# Designing a minibinder against a DUF7053 domain

This site asks a binder to cover nonpolar side chains spread over helices and loops without stranding the polar groups among them. It belongs to a DUF7053 domain-containing protein from Sordariomycetes, and the sequence shown may be a single domain of that protein.

Target sequence: MGFLETSFPLSHKHAIPAGVDKATAIAKLHDHIYIIDCGPYVTSRTPQPSPAWDSYDKPKGVTFASEKVDVHEVRNKYENPIMGSDIKSTYYFIDTTEGVFIRVHSPMGTVIESIFTVKEKSDGSLELCHELQGRCNKALAGICKKDADKNYEMLVGIIAQKMVA

Starting minibinder, 76 residues: QDHSPAGIAALHLILFYQEQGEFDKAEEVKQFYSKNKDKKVLIAYFEKIAKKLAENPESDEAREFLEQLIERMKEQ

Predicted starting complex, target first:
């Protein structure tokens, strides 16, 4: 953890609509363009060169479905006095057996790491689960956590609901 | 808490100086920001501090973050 840096956890859950089986839900999470396009403020996305798998700082605690890192530059447009109104971020995707890991680098040294998982509940229904670890400058912590909590709760819902389409 | 780039810059410097044990400097930033809300005055003040921070490589991360906030202030 860097100087004056802090971290914060968040989690979100949303029901996956009936009629979507687990293999289909996971395939949607492996469709990185699908995930990006579920972002309500996204204005553009551009593929970027991928780092070599062996040299990339891989997440712990997940089982990889492939040895590939898919990278996109993503722009979001909304008013943000701290990060600007045209926010450029870099998204790193790694597929997991139960979903996907996403690391997002944003301005001002902010990094958001997300693990999306499809889980089957005891009644047989499916749930999209999201666990997030954010890192940012301590002066930004309140803003970053509040914005991430709101935006990712919305995103998890959109991702789950659109799986039926 | 003040969510403007200037407010975040002031808070960042206060936290930085407190972590360094330079409590007098942290208090000076707090007092200056409380008394001065003019954007041009604050930019000049923060630029002076960034210049001072550049004199010590151990302050490079604090300086770089401050400089980014100064740029946001100038863009608004």

Every structure and outcome here is a computed prediction, and none comes from experiment.

The binder meets the target mainly through its first and fourth helices. All edits are in the binder, and each candidate is built from and compared with the parent sequence, the best design at that point.

## H3R, F65N and Q68N

This variant's predicted binding falls far below that of the parent sequence, which is kept. In the parent, binder His3 rests on target Ile143, binder Phe65 lies against target Met108, Asn137 and Leu140, and binder Gln68 also meets that methionine. The candidate has no dependable bound structure. Trading a phenyl ring for a small amide plausibly costs nonpolar contact, although the other edits may contribute.

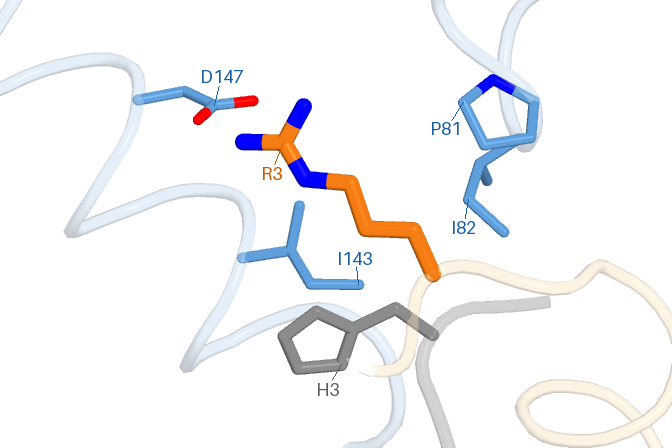
H3R overlaid on the parent pose near target Pro81, Ile82, Ile143 and Asp147, with the old side chain gray, the new one orange and target residues blue. Dashes in these pictures mark polar contacts in a single prediction; the text follows the consensus of the predictions, so the two can differ.

## I8Y and F65Q

With I8Y and F65Q, the binder is predicted to grip the target far worse, and neither edit is retained. Binder Ile8, on the first helix, fits among target Ile82, Ala139, Leu140 and Ile143. Tyrosine may be too bulky there, while glutamine removes the ring at binder position 65. The new contacts are too uncertain to check either idea.

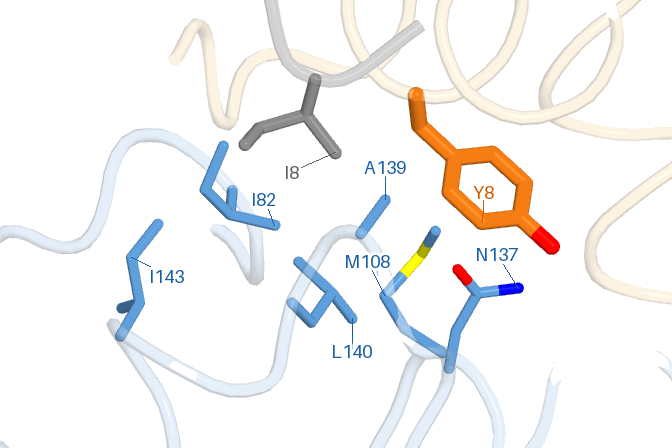
I8Y overlaid on the parent pose among target Ile82, Met108, Asn137, Ala139, Leu140 and Ile143.

## F65Y and R72Q

The binder bearing F65Y and R72Q is expected to stick far worse than the parent sequence, which stands. Binder Arg72 lies along target Ile82 and Met83 and hydrogen bonds to the former's backbone. The shorter glutamine may not reach, and tyrosine brings a hydroxyl into the largely nonpolar surroundings of binder position 65. With no reliable pose, either could be responsible.

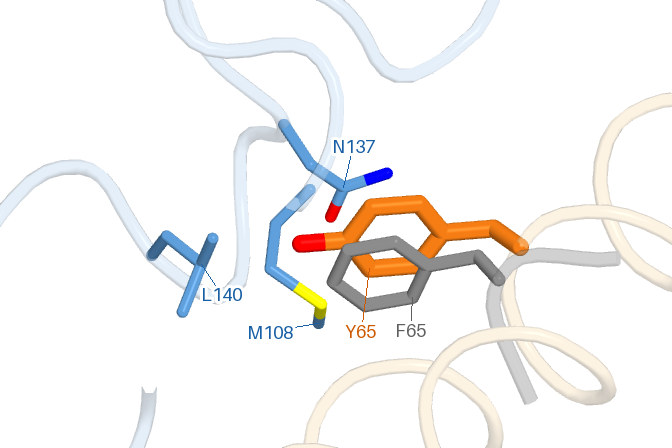
F65Y beside target Met108, Asn137 and Leu140.

## L11F and E19W

There is reason to expect that L11F and E19W make binding much weaker, so both are dropped. On the binder's first helix, Leu11 contacts target Ala139 and Glu19 contacts target Leu4. Larger aromatic rings might hold this helix away from the surface, but the candidate cannot be placed well enough to tell.

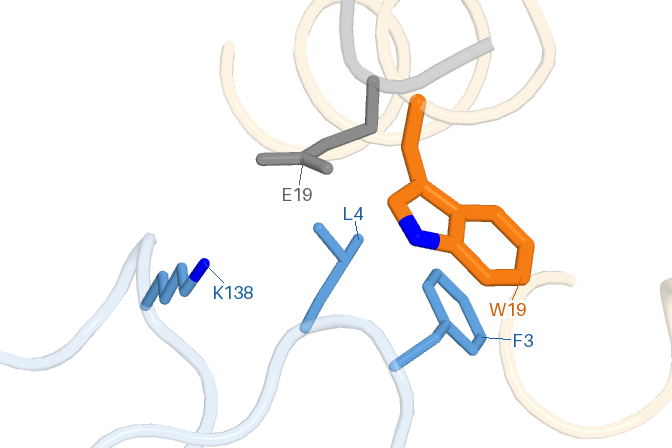
E19W beside target Phe3, Leu4 and Lys138.

## H3E, I8V and F16L

This variant outperforms the parent sequence in predicted binding, and all three edits carry forward. Binder Glu3, in the opening loop, keeps the histidine's contact with target Ile143 and adds a salt bridge to target Lys146. Binder Val8 no longer reaches target Ile143 but still meets target Ile82, Ala139 and Leu140. Binder Leu16 takes over the contact with target Phe3. The new charge pair is an appealing explanation, though its effect is not isolated.

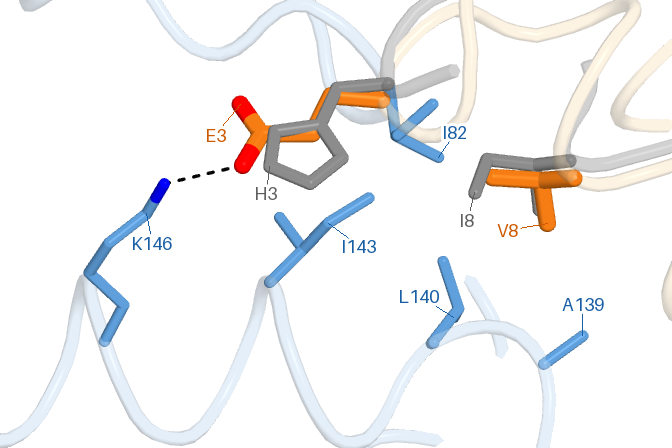
I8V and H3E with target Ile82, Ala139, Leu140, Ile143 and Lys146.

## E3R, L11V and F65N

With these edits, the binder's modelled grip is far worse, and the parent sequence stays. No trustworthy pose emerges. Arginine puts a positive charge where binder Glu3 pairs with target Lys146, valine shortens the side chain facing target Ala139, and asparagine again replaces the ring against target Met108 and Leu140. Each is a plausible cost.

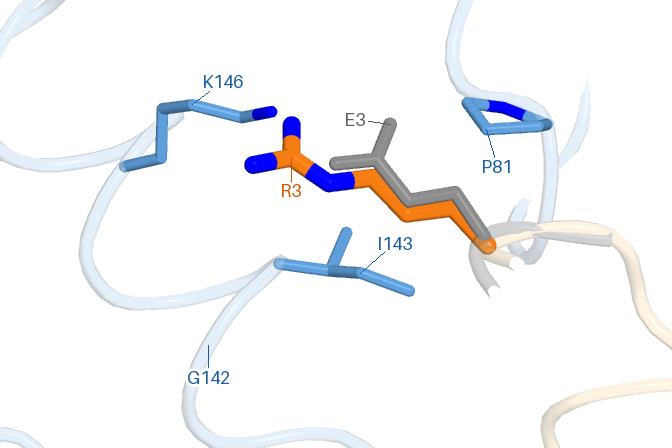
E3R overlaid on the parent pose near target Pro81, Gly142, Ile143 and Lys146.

## L11V, E61D and F65D

The binder bearing these edits is predicted to stick far worse than the parent sequence and is set aside. Its placement is unresolved. Binder Glu61 only grazes target Met1, Gly2 and Phe3, so shortening it seems the lesser change. A likelier cost is aspartate in place of binder Phe65, since burying a carboxylate against nonpolar groups is unfavorable. Valine may also reach target Ala139 less well than leucine.

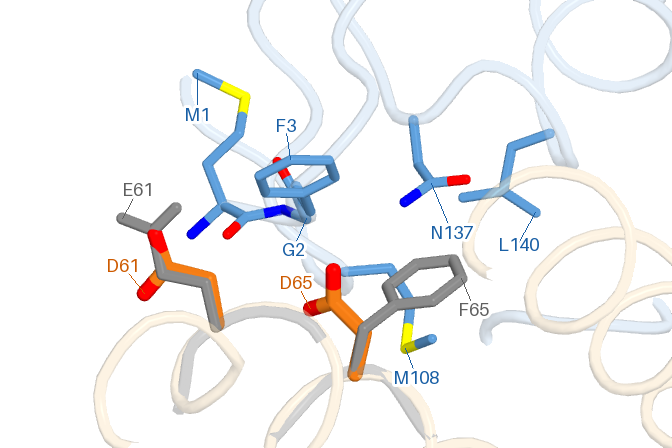
F65D and E61D overlaid on the parent pose with target Met1, Gly2, Phe3, Met108, Asn137 and Leu140.

## E3D and H12F

E3D and H12F are expected to make binding much weaker, and neither is kept. Aspartate retains the charge of binder Glu3 but may fall short of target Lys146. Binder His12, which hydrogen bonds to target Asn137 in the starting design, only brushes target Leu4, Asn137 and Ala139 in this parent. Phenylalanine is larger and cannot offer that bond, but there is no dependable structure to show which edit matters.

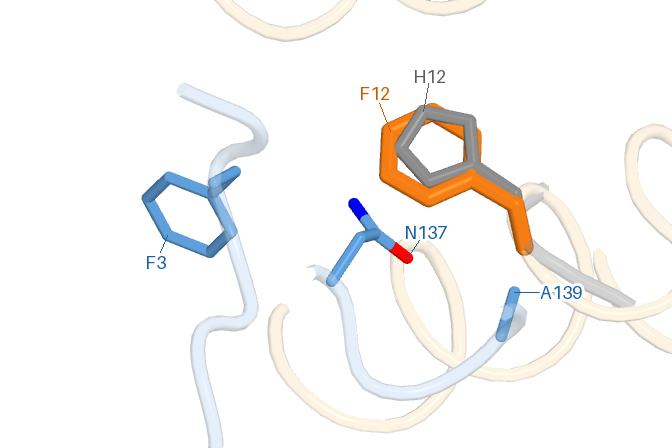
H12F overlaid on the parent pose near target Phe3, Asn137 and Ala139.

## P5I, L11F and K30L

This variant greatly underperforms the parent sequence in computed binding and is discarded. Binder Ile5 meets target Ile82 as the proline does, binder Phe11 still meets target Ala139, and position 30, on the binder's second helix, has no lasting contact in either form.

The losses lie elsewhere: binder Glu3 loses its salt bridge to target Lys146, binder Leu16 leaves target Phe3, and binder Arg72 loses its hydrogen bond to the backbone of target Ile82. This suggests that edits can preserve their own contacts while shifting how the whole binder sits.

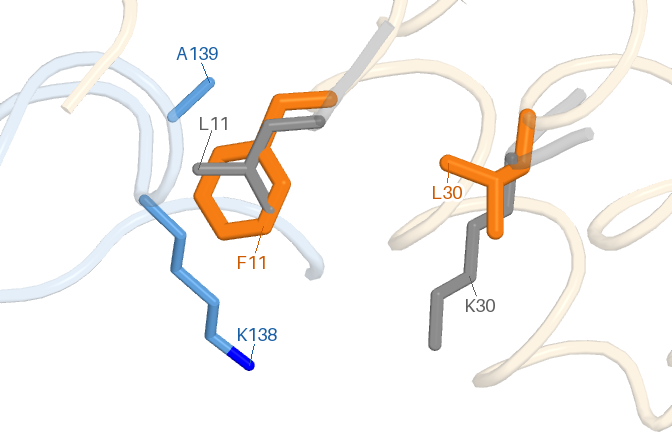
L11F and K30L, shown with target Lys138 and Ala139.

## E3D, L16A and E19K

With these edits, the binder is expected to grip far worse, leaving the parent sequence in place. Aspartate shortens the partner of target Lys146, alanine removes most of the side chain covering target Phe3, and lysine reverses the charge beside target Leu4. Several contacts may weaken together, although the bound arrangement is too uncertain to confirm this.

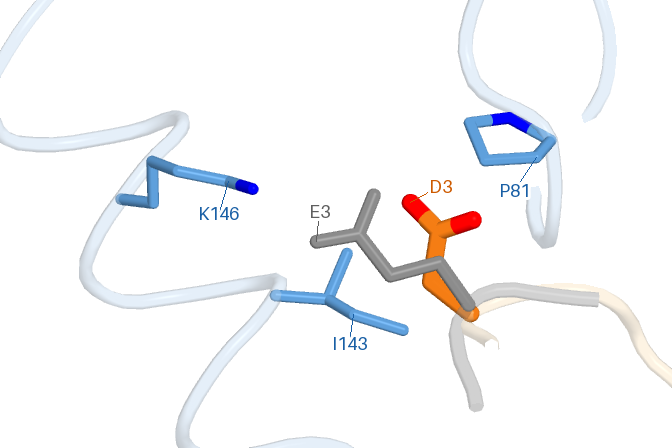
E3D overlaid on the parent pose near target Pro81, Ile143 and Lys146.

## E61I and Q68M

The binder bearing E61I and Q68M is predicted to stick about as well as the parent sequence, which is retained. Binder Ile61 gives up the glutamate's faint contact with target Met1, Gly2 and Phe3, while binder Met68 lies against target Met108 as the glutamine does. These fourth-helix positions appear to accept nonpolar replacements without a net gain.

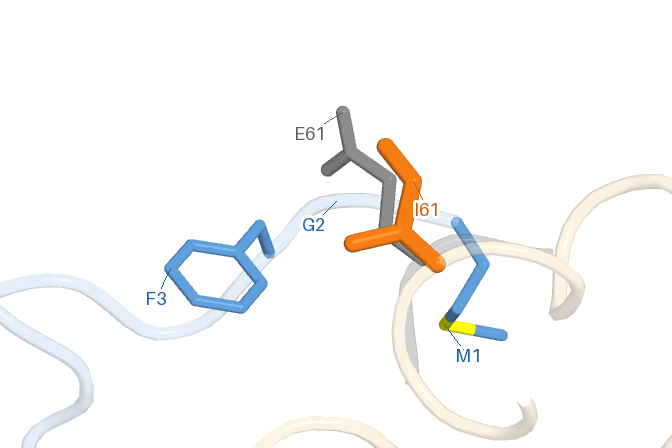
E61I near target Met1, Gly2 and Phe3.

## S4T and F46Y

There is reason to expect that S4T and F46Y make binding stronger, and both enter the parent sequence. Binder position 4, in the opening loop, only skims target Ile82 as either serine or threonine. Position 46, on the binder's third helix, has no persistent target contact before or after. The contacts do not explain the gain.

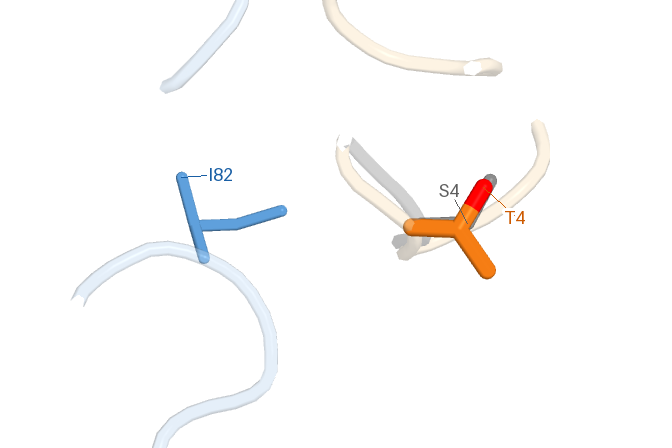
S4T beside target Ile82.

## V8F and R72F

This variant's predicted binding lags far behind that of the parent sequence, and it is not carried forward. Binder Val8 nestles among target Ile82, Ala139 and Leu140, where phenylalanine, like tyrosine earlier, may be too large. In this parent, binder Arg72 hydrogen bonds to the backbone of target Ile82 and Met83, which a phenyl ring cannot do. Neither explanation can be checked against a reliable pose.

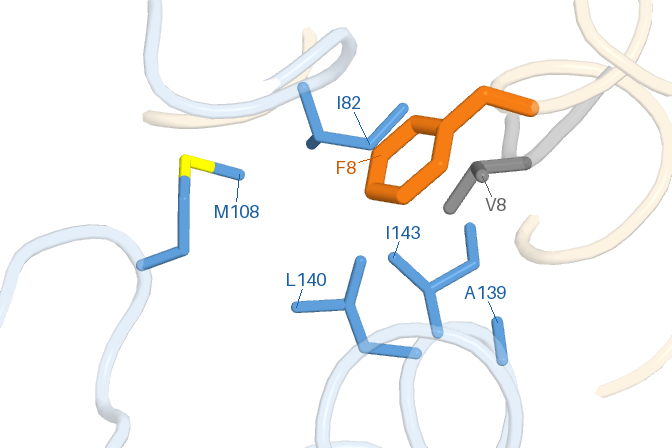
V8F overlaid on the parent pose among target Ile82, Met108, Ala139, Leu140 and Ile143.

## E19S and L69W

With E19S and L69W, the computed grip is far worse, and the parent sequence is unchanged. Serine may be too short to replace binder Glu19 against target Leu4, and tryptophan may crowd the spot where binder Leu69 meets target Met108. The candidate has no well-defined position on the target, so the cause stays open.

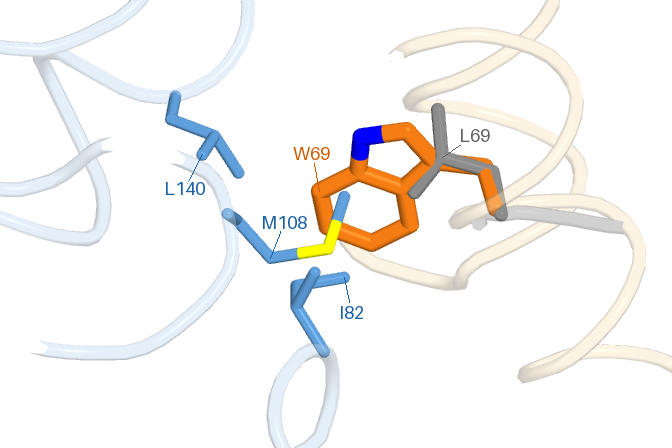
L69W overlaid on the parent pose near target Ile82, Met108 and Leu140.

## Q18E and S59L

The binder bearing Q18E and S59L is predicted to stick better than the parent sequence and replaces it. Neither binder position 18, on the first helix, nor 59, in a loop, holds a steady target contact before or after. Elsewhere, binder Glu19 gains contact with target Phe3 as binder Glu61 loses it. An indirect adjustment is possible, but the contacts give no clear cause.

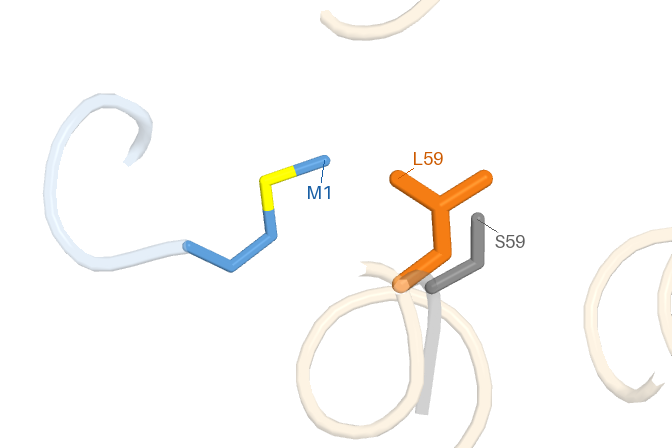
S59L, shown with target Met1.

## The resulting design

The best design combines H3E, S4T, I8V, F16L, Q18E, F46Y and S59L, and its predicted binding is far better than that of the starting minibinder.

Final sequence: QDETPAGVAALHLILLYEEQGEFDKAEEVKQFYSKNKDKKVLIAYYEKIAKKLAENPELDEAREFLEQLIERMKEQ

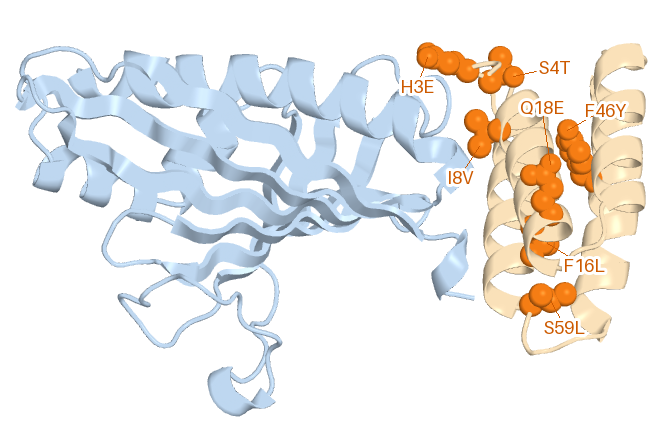
The final complex, with the target pale blue, the binder pale orange and side chains that differ from the start as orange spheres.

## What this target wants from a binder

The predictions favor a nonpolar center of closely fitted side chains. Binder Pro5, Val8, Leu11 and Leu15 together cover target Ile82, Lys138, Ala139 and Leu140, while binder Leu16 covers target Phe3 and Leu4. Binder Phe65 and Leu69 sit against target Met108. Every candidate that replaces Phe65 fares far worse, even with tyrosine, although each carries other edits too.

Around that center, the favored design has polar groups with suitable reach. Binder Glu3 pairs with target Lys146, binder His12 hydrogen bonds to target Asn137, and binder Arg72 and Gln76 bond to the backbone of the target loop from Pro81 to Met83. Binder Glu19 rests on target Phe3, and binder positions 61 and 68 appear more permissive.

With the caution that no edit is tested alone, the predictions argue against aromatic bulk at binder positions 8, 11, 12, 19 and 69, polar replacements at 65, arginine or the shorter aspartate at 3, and loss of the arginine at 72.